Biochemist: The target is a CheY-like chemotaxis protein from Methylobacterium: MSEPLRVLLVEDEALILMQLEMLLEDAGHLIVGTAMRAEEGVALLLETRPDLVFVDLRLAGDSSGVAVVQSAREIGGITCVFITANSRQLTDELEGAAAVIAKPFSGSVLEDTLAFLEQALRRPPPELAVPHGMRVAPAARESWALMEG

The starting minibinder is: NSDKKEYFLEVLMAFLELMQQSDDPEALKKEFKILEKAMEEVADDPRLRKFYERLRELYEEKVAELEKEEKQ

This is the structural model for those sequences.
Amino acid sequence: MSEPLRVLLVEDEALILMQLEMLLEDAGHLIVGTAMRAEEGVALLLETRPDLVFVDLRLAGDSSGVAVVQSAREIGGITCVFITANSRQLTDELEGAAAVIAKPFSGSVLEDTLAFLEQALRRPPPELAVPHGMRVAPAARESWALMEG
Amino acid sequence: NSDKKEYFLEVLMAFLELMQQSDDPEALKKEFKILEKAMEEVADDPRLRKFYERLRELYEEKVAELEKEEKQ
Repeated sequence: MSEPLRVLLVEDEALILMQLEMLLEDAGHLIVGTAMRAEEGVALLLETRPDLVFVDLRLAGDSSGVAVVQSAREIGGITCVFITANSRQLTDELEGAAAVIAKPFSGSVLEDTLAFLEQALRRPPPELAVPHGMRVAPAARESWALMEG
Repeated sequence: NSDKKEYFLEVLMAFLELMQQSDDPEALKKEFKILEKAMEEVADDPRLRKFYERLRELYEEKVAELEKEEKQ
């Protein structure tokens, strides 16, 4: 339908990484890289310039996904979404990420998230509602022209 | 067949979720047998086989660690 999203995955839990890989491939998107540490994620971010990054807040080696988000903001044109068990530690601004999804989640939450993000990134405003498991930062709500409820 | 692939993916996703939520090796072994059976029906799909083999490795490692902890 629309062109594939180019997606970078920064996640240190192998099962979550595998789950994301499966769902992205089924949706027809391209995984441009995977990393388990923030510094490797930043290097891949610079190298691949993705459309979308899924990133955990806490990563291997006591590294932080915030570093990945900050680097993506410096490049511009990259949407970051946290997927993390630590979502309550994030303020409404989400450290500059567009959205956050809390762990644990079901496969259907991830499917809904991908469908929503495809519309939000390619043809805002999305027709789909914000998925129940997703919290969206104010700046992204404006960029995506979301209807305020 | 697409029905068999869809069933396999459902079982695989359910097993992935169980692996994240459970530390009961007997529950994991029971559900892994279901996944093995589903894989037999889609054995000619190299993408699905690759996901299955990766998950099998993670499963075997987790069960081995859990059973080592139990003997103490």

Structural biologist: Every structure and binding outcome here is computed rather than measured.

Biochemist: Is Leu9Phe/Gln21Val an improvement over the starting design?

Structural biologist: Yes, a predicted improvement, and it becomes the running best. In the binder's first helix, Leu9 only grazes target Met22 and Asp26, whereas Phe9 rests against both and reaches Leu23. The larger ring plausibly covers this mostly hydrophobic patch better. Position 21 makes no steady contact either way, though its effect isn't isolated.

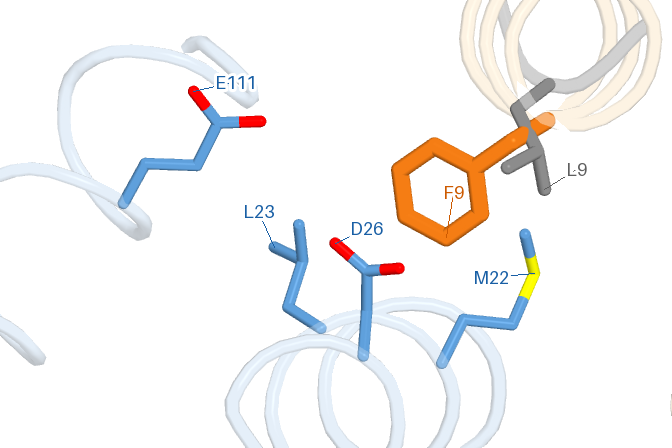
Leu9Phe near target Met22, Leu23 and Asp26, with the old side chain gray, the new orange and target residues blue. The close-ups each come from a single predicted structure, whose polar contacts are dashed; the text goes by what most predictions agree on, which may be fewer bonds.

Biochemist: What happens to binding with Glu6Arg/Glu17Asp/Phe51Arg?

Structural biologist: Predicted binding improves, so we keep all three. In the third helix, Phe51 lay against target Met18, Glu21 and Met22. Arg51 retains Met22 and forms salt bridges with Glu25 and Asp26, suggesting that positive charge suits this acidic edge. Binder Asp17 preserves the hydrogen bond to target Gly107's backbone and adds Ser106, while binder Gln20 gains target Pro104 and Phe105. Arg6 has no steady partner.

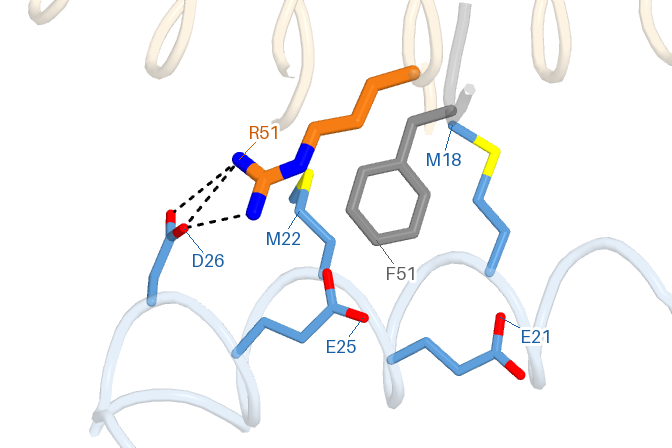
Phe51Arg beside target Met18, Glu21, Met22, Glu25 and Asp26.

Biochemist: True or false: Met19Leu/Val21Glu/Glu60Lys costs us binding.

Structural biologist: True, the predicted loss is large. Binder Val21 now lies against target Pro104, and glutamate gives that up, perhaps because a charge suits the proline ring poorly. Binder Gln20 loses Pro104 too. Binder Leu19 still meets target Leu15, and position 60 stays clear of the target.

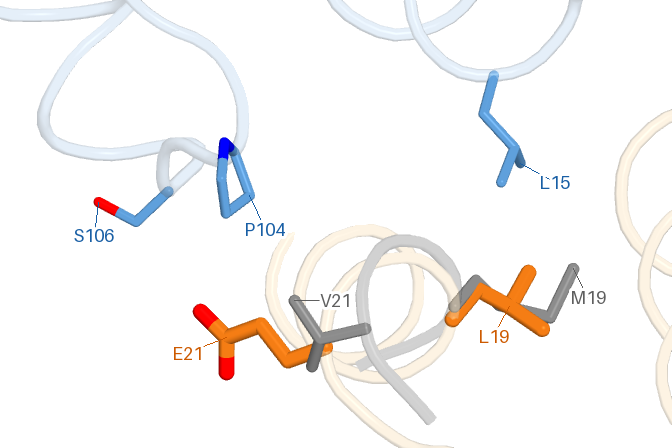
Met19Leu/Val21Glu with target Leu15, Pro104 and Ser106.

Biochemist: Claim: Leu16Val/Met19Ala/Arg51Tyr beats the running best. Agree?

Structural biologist: Disagree; it's predicted to bind far worse. Binder Val16 keeps target Gln19 but loses Leu15 and Met22, and binder Ala19 scarcely reaches target Leu15. Tyr51 trades the salt bridges for a hydrogen bond to target Glu25. Both the lost bulk and the lost charge could matter.

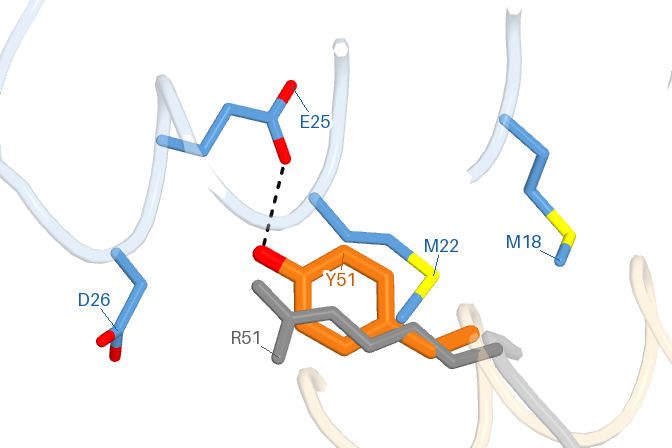
Arg51Tyr near target Met18, Met22, Glu25 and Asp26.

Biochemist: Does Phe9Leu/Met19His/Arg54Leu improve on the running best?

Structural biologist: No, it's a big step backward in the prediction, with no reliable bound arrangement. It removes the ring at binder position 9, puts polar histidine where methionine met target Leu15, and deletes Arg54, which touched target Met18 and paired with Glu21. I can't apportion the blame.

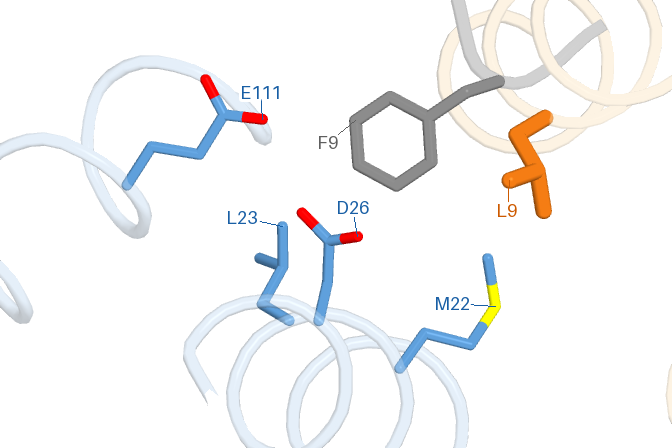
Phe9Leu with target Met22, Leu23 and Asp26.

Biochemist: What happens if we go with Asn1Ser/Phe8Val/Met13Ile?

Structural biologist: Modelled binding improves, making this the running best. Binder Met13 touched target Leu23 and Gly107; Ile13 sits against Met22 and Leu23, which may suit its compact, branched shape. Binder Arg6 now pairs with target Asp26, and binder Leu16 and Arg51 gain target Met18, though Leu16 loses Met22. Positions 1 and 8 make no steady contact, but could contribute indirectly.

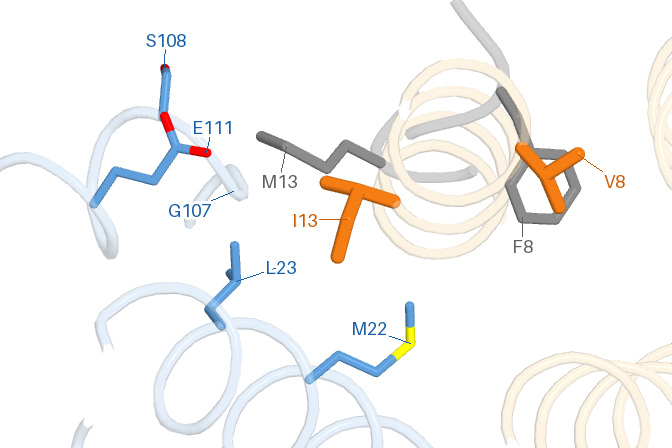
Met13Ile/Phe8Val with target Met22, Leu23 and Gly107.

Biochemist: True or false: Leu12Lys/Leu58Ser weakens binding.

Structural biologist: True, severely by the prediction, which finds no dependable complex. Binder Leu12 covered target Met22, and binder Leu58 covered target Ala14 and Leu15. A charged side chain and a small polar one probably make poor replacements on these greasy surfaces.

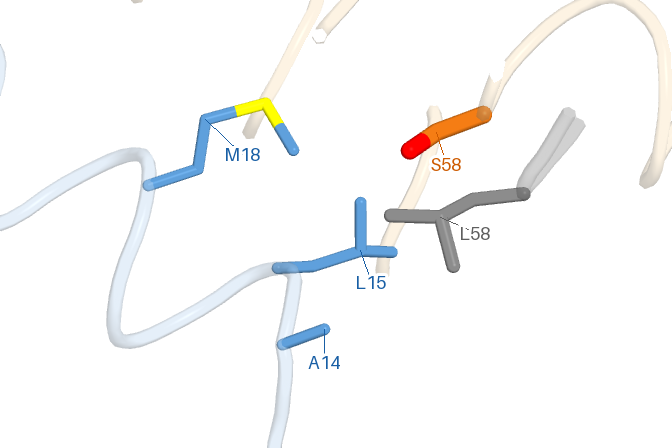
Leu58Ser near target Ala14, Leu15 and Met18.

Biochemist: I propose that Phe9Tyr/Arg54Asn/Leu58Phe is the better binder. Do you agree?

Structural biologist: No, its predicted binding is far worse. Binder Tyr9 hydrogen-bonds to target Met22's backbone but loses Leu23, and binder Arg51 loses target Met18. Phe58 keeps leucine's partners, while position 54 is marginal before and after. The contacts don't fully explain so large a drop.

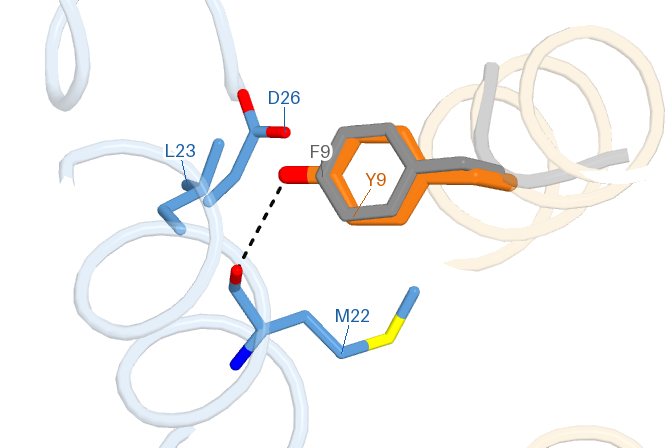
Phe9Tyr beside target Met22, Leu23 and Asp26.

Biochemist: Is Leu16Met/Val21Leu/Leu58Met an improvement?

Structural biologist: No, it's predicted to be on par, so the running best stands. Each new side chain keeps its predecessor's partners. Binder Met16 adds target Met22, while binder Arg51 loses target Met18 and Glu21. These positions seem to tolerate similar hydrophobic residues.

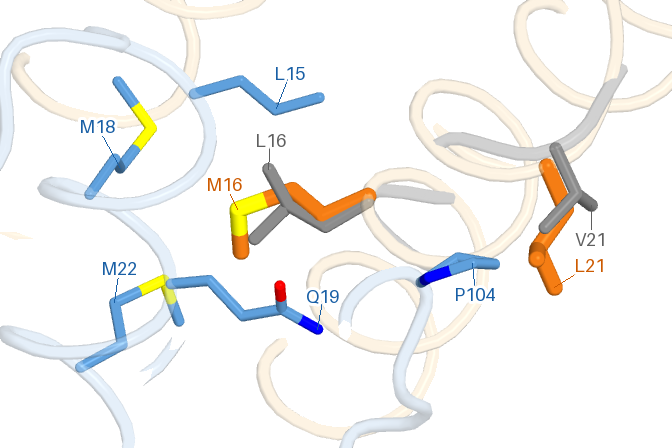
Leu16Met/Val21Leu with target Leu15, Met18, Gln19, Met22 and Pro104.

Biochemist: What does Arg51Gln/Leu55Asn/Leu58Met do to binding?

Structural biologist: Predicted binding gets much weaker, and the binder's placement becomes uncertain. Met58 was just tolerated, so I suspect the others. Gln51 lacks the charge that paired with target Glu21 and Glu25, and Asn55 puts an amide where leucine covered target Met18.

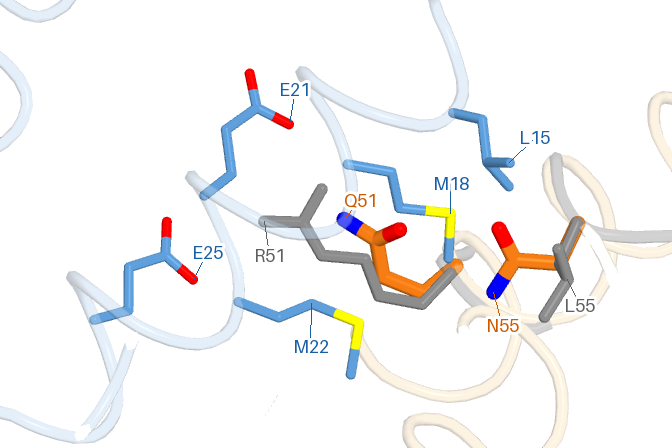
Arg51Gln/Leu55Asn laid onto the earlier design's pose, near target Met18, Glu21, Met22 and Glu25.

Biochemist: True or false: Leu12Ala/Ile13Asn/Leu16His/Val21Leu sacrifices binding.

Structural biologist: True; the computed loss is large, with no trustworthy docking. Binder Leu12, Ile13 and Leu16 together covered target Leu15, Met18, Gln19, Met22 and Leu23. Making them smaller or more polar likely dismantles the hydrophobic center. Leu21, tolerated earlier, is a less likely cause.

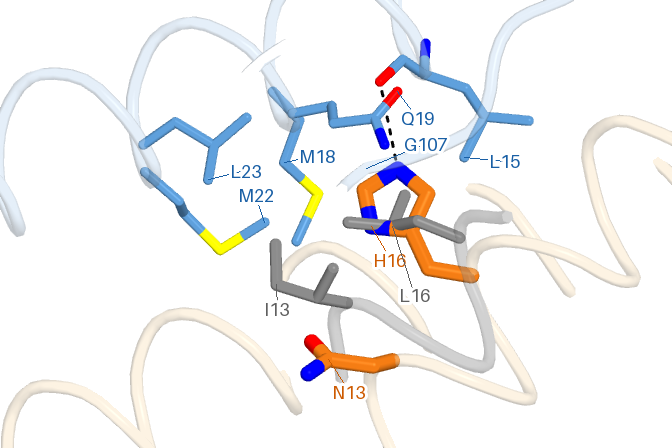
Leu16His/Ile13Asn with target Leu15, Met18, Gln19, Met22 and Leu23.

Biochemist: Claim: Met19Leu/Glu40Lys/Arg47Leu/Leu48Ala outperforms the running best. Agree or disagree?

Structural biologist: Agree, it's predicted to bind better, and we carry it forward. The contacts don't explain why. Binder Leu19 meets target Leu15 as methionine did, and positions 40 and 48 don't engage the target. Leu47 even forfeits a salt bridge to target Glu25, and Arg51 loses its bridge to target Glu21. Leucine's success here does suggest it wasn't the problem when combined with Val21Glu/Glu60Lys.

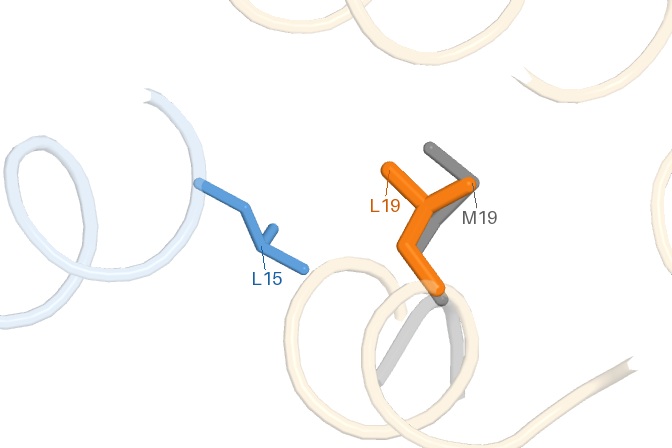
Met19Leu beside target Leu15.

Biochemist: Is Leu19Ala/Gln20Leu/Val21Ala/Leu55Met a step forward?

Structural biologist: No, it's a long step backward in the model, with no credible binding mode. Binder Gln20 touched target Leu15, Ile16 and Pro104 and hydrogen-bonded to Gln19 and Phe105's backbone; leucine cannot make those bonds. The alanines also offer less surface to target Leu15 and Pro104. Met55's effect can't be separated out.

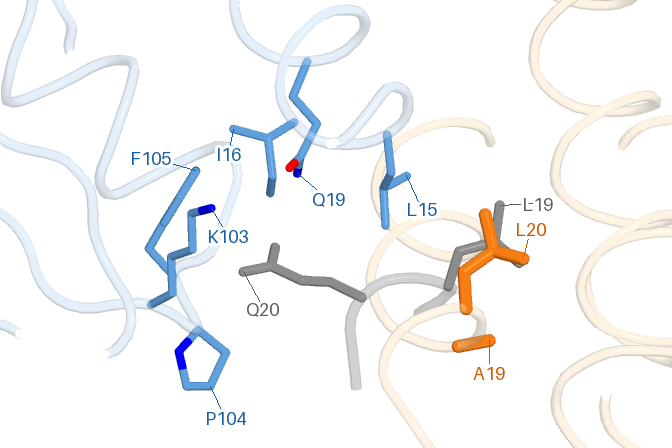
Gln20Leu/Leu19Ala laid onto the earlier design's pose, near target Leu15, Ile16, Gln19, Pro104 and Phe105.

Biochemist: What happens with Phe9His/Asp17Asn/Gln20Asp/Arg54Tyr?

Structural biologist: Predicted binding falls sharply, and the complex is unresolved. In the binder, His9 is more polar than the ring it replaces, Asp20 is shorter than glutamine and cannot normally donate hydrogen bonds, and Tyr54 cannot form arginine's salt bridge with target Glu21. Asn17 removes the charge from a residue that bonded to target Gln19 and Gly107. Any could contribute.

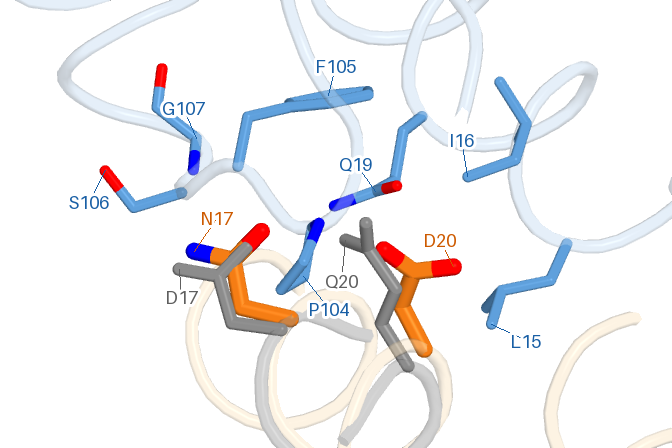
Gln20Asp/Asp17Asn laid onto the earlier design's pose, near target Gln19, Phe105, Ser106 and Gly107.

Biochemist: True or false: Leu12Gln/Phe15Glu/Tyr59Ala costs binding.

Structural biologist: True, a great deal is predicted to go, along with any well-defined pose. Binder Gln12 replaces leucine's hydrophobic cover for target Met22. Binder Phe15 and Tyr59 had no steady target contact, but may support the binder's own fold.

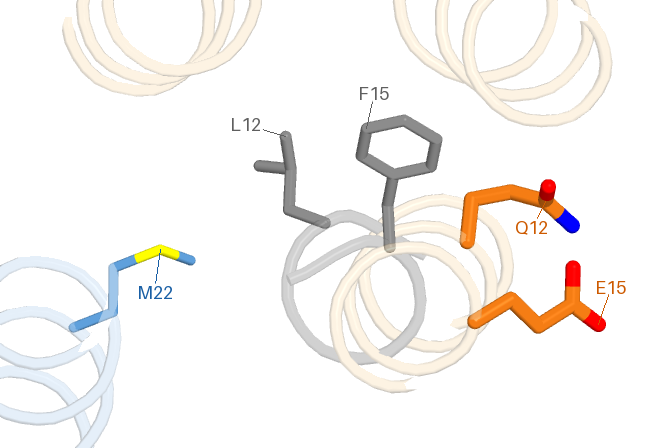
Phe15Glu/Leu12Gln laid onto the earlier design's pose, with target Met22.

Biochemist: Suppose I say Tyr7Arg/Lys30Glu/Asp44Gly binds better than the running best?

Structural biologist: I disagree; it's predicted to be about equal, and we don't keep it. These binder positions, in the first helix, second helix and a loop, make no steady target contact before or after, which probably explains the indifference.

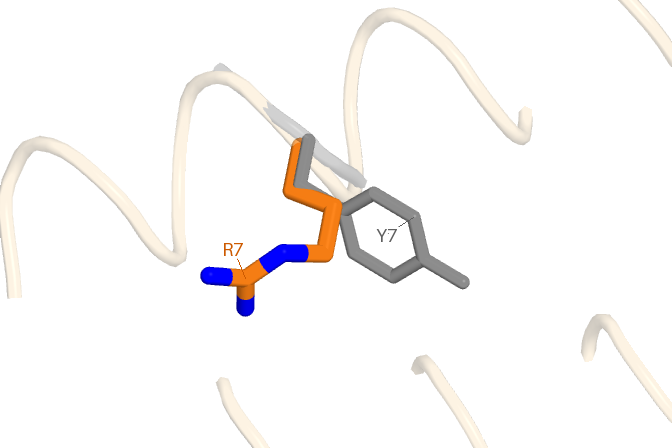
Tyr7Arg, with no target residue close enough to be drawn.

Biochemist: Does Asp17Asn/Leu55Glu improve on the running best?

Structural biologist: No, predicted binding is far worse, without a convincing bound structure. Binder Glu55 brings a negative charge to where leucine met target Met18, near an already acidic surface. Binder Asn17 may also weaken aspartate's hydrogen bonds to target Gln19 and Gly107. Neither is tested alone.

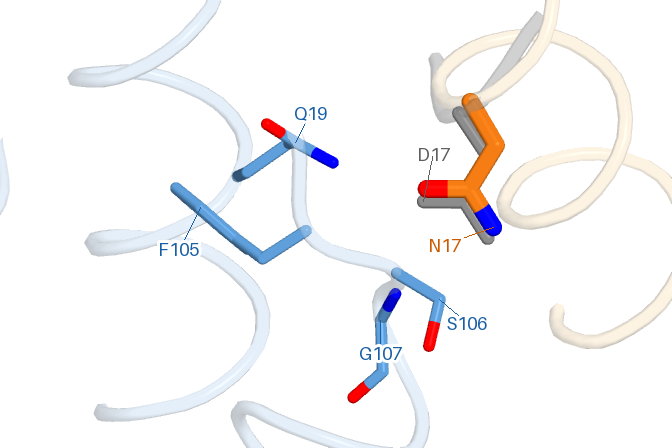
Asp17Asn laid onto the earlier design's pose, near target Gln19, Phe105, Ser106 and Gly107.

Biochemist: Which design is best overall?

Structural biologist: The candidate that added Met19Leu/Glu40Lys/Arg47Leu/Leu48Ala to Leu9Phe/Gln21Val, Glu6Arg/Glu17Asp/Phe51Arg and Asn1Ser/Phe8Val/Met13Ile. It's predicted to bind far better than the start, with a confidently modelled interface.

Its sequence is: SSDKKRYVFEVLIAFLDLLQVSDDPEALKKEFKILEKAMKEVADDPLARKRYERLRELYEEKVAELEKEEKQ

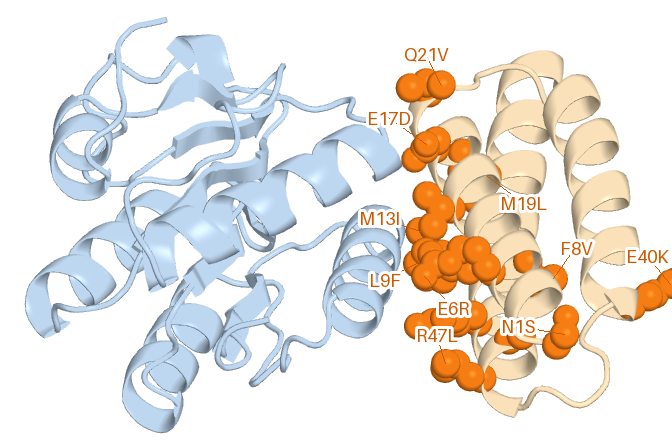
The whole final complex, target pale blue and binder pale orange, with side chains that differ from the start as orange spheres.

Biochemist: So what does this target want from a binder?

Structural biologist: The predictions favor hydrophobic cover for the target helix bearing Ala14, Leu15, Met18, Met22 and Leu23. The binder supplies it with Phe9, Ile13 and leucines at 12, 16, 19, 55 and 58, with methionine apparently acceptable at 16 and 58. Toward the target's Pro104 to Gly107 stretch, they favor Asp17 and Gln20 for hydrogen bonds, and valine or leucine at 21. Binder arginines at 6, 51 and 54 complement target Asp26, Glu25 and Glu21, respectively.

Since substitutions always come in groups, individual preferences remain inferences. Still, the predictions argue against shrinking the hydrophobic contact residues or making them polar or charged, against replacing Asp17 or Gln20, and against removing the positive charge at 51 or 54.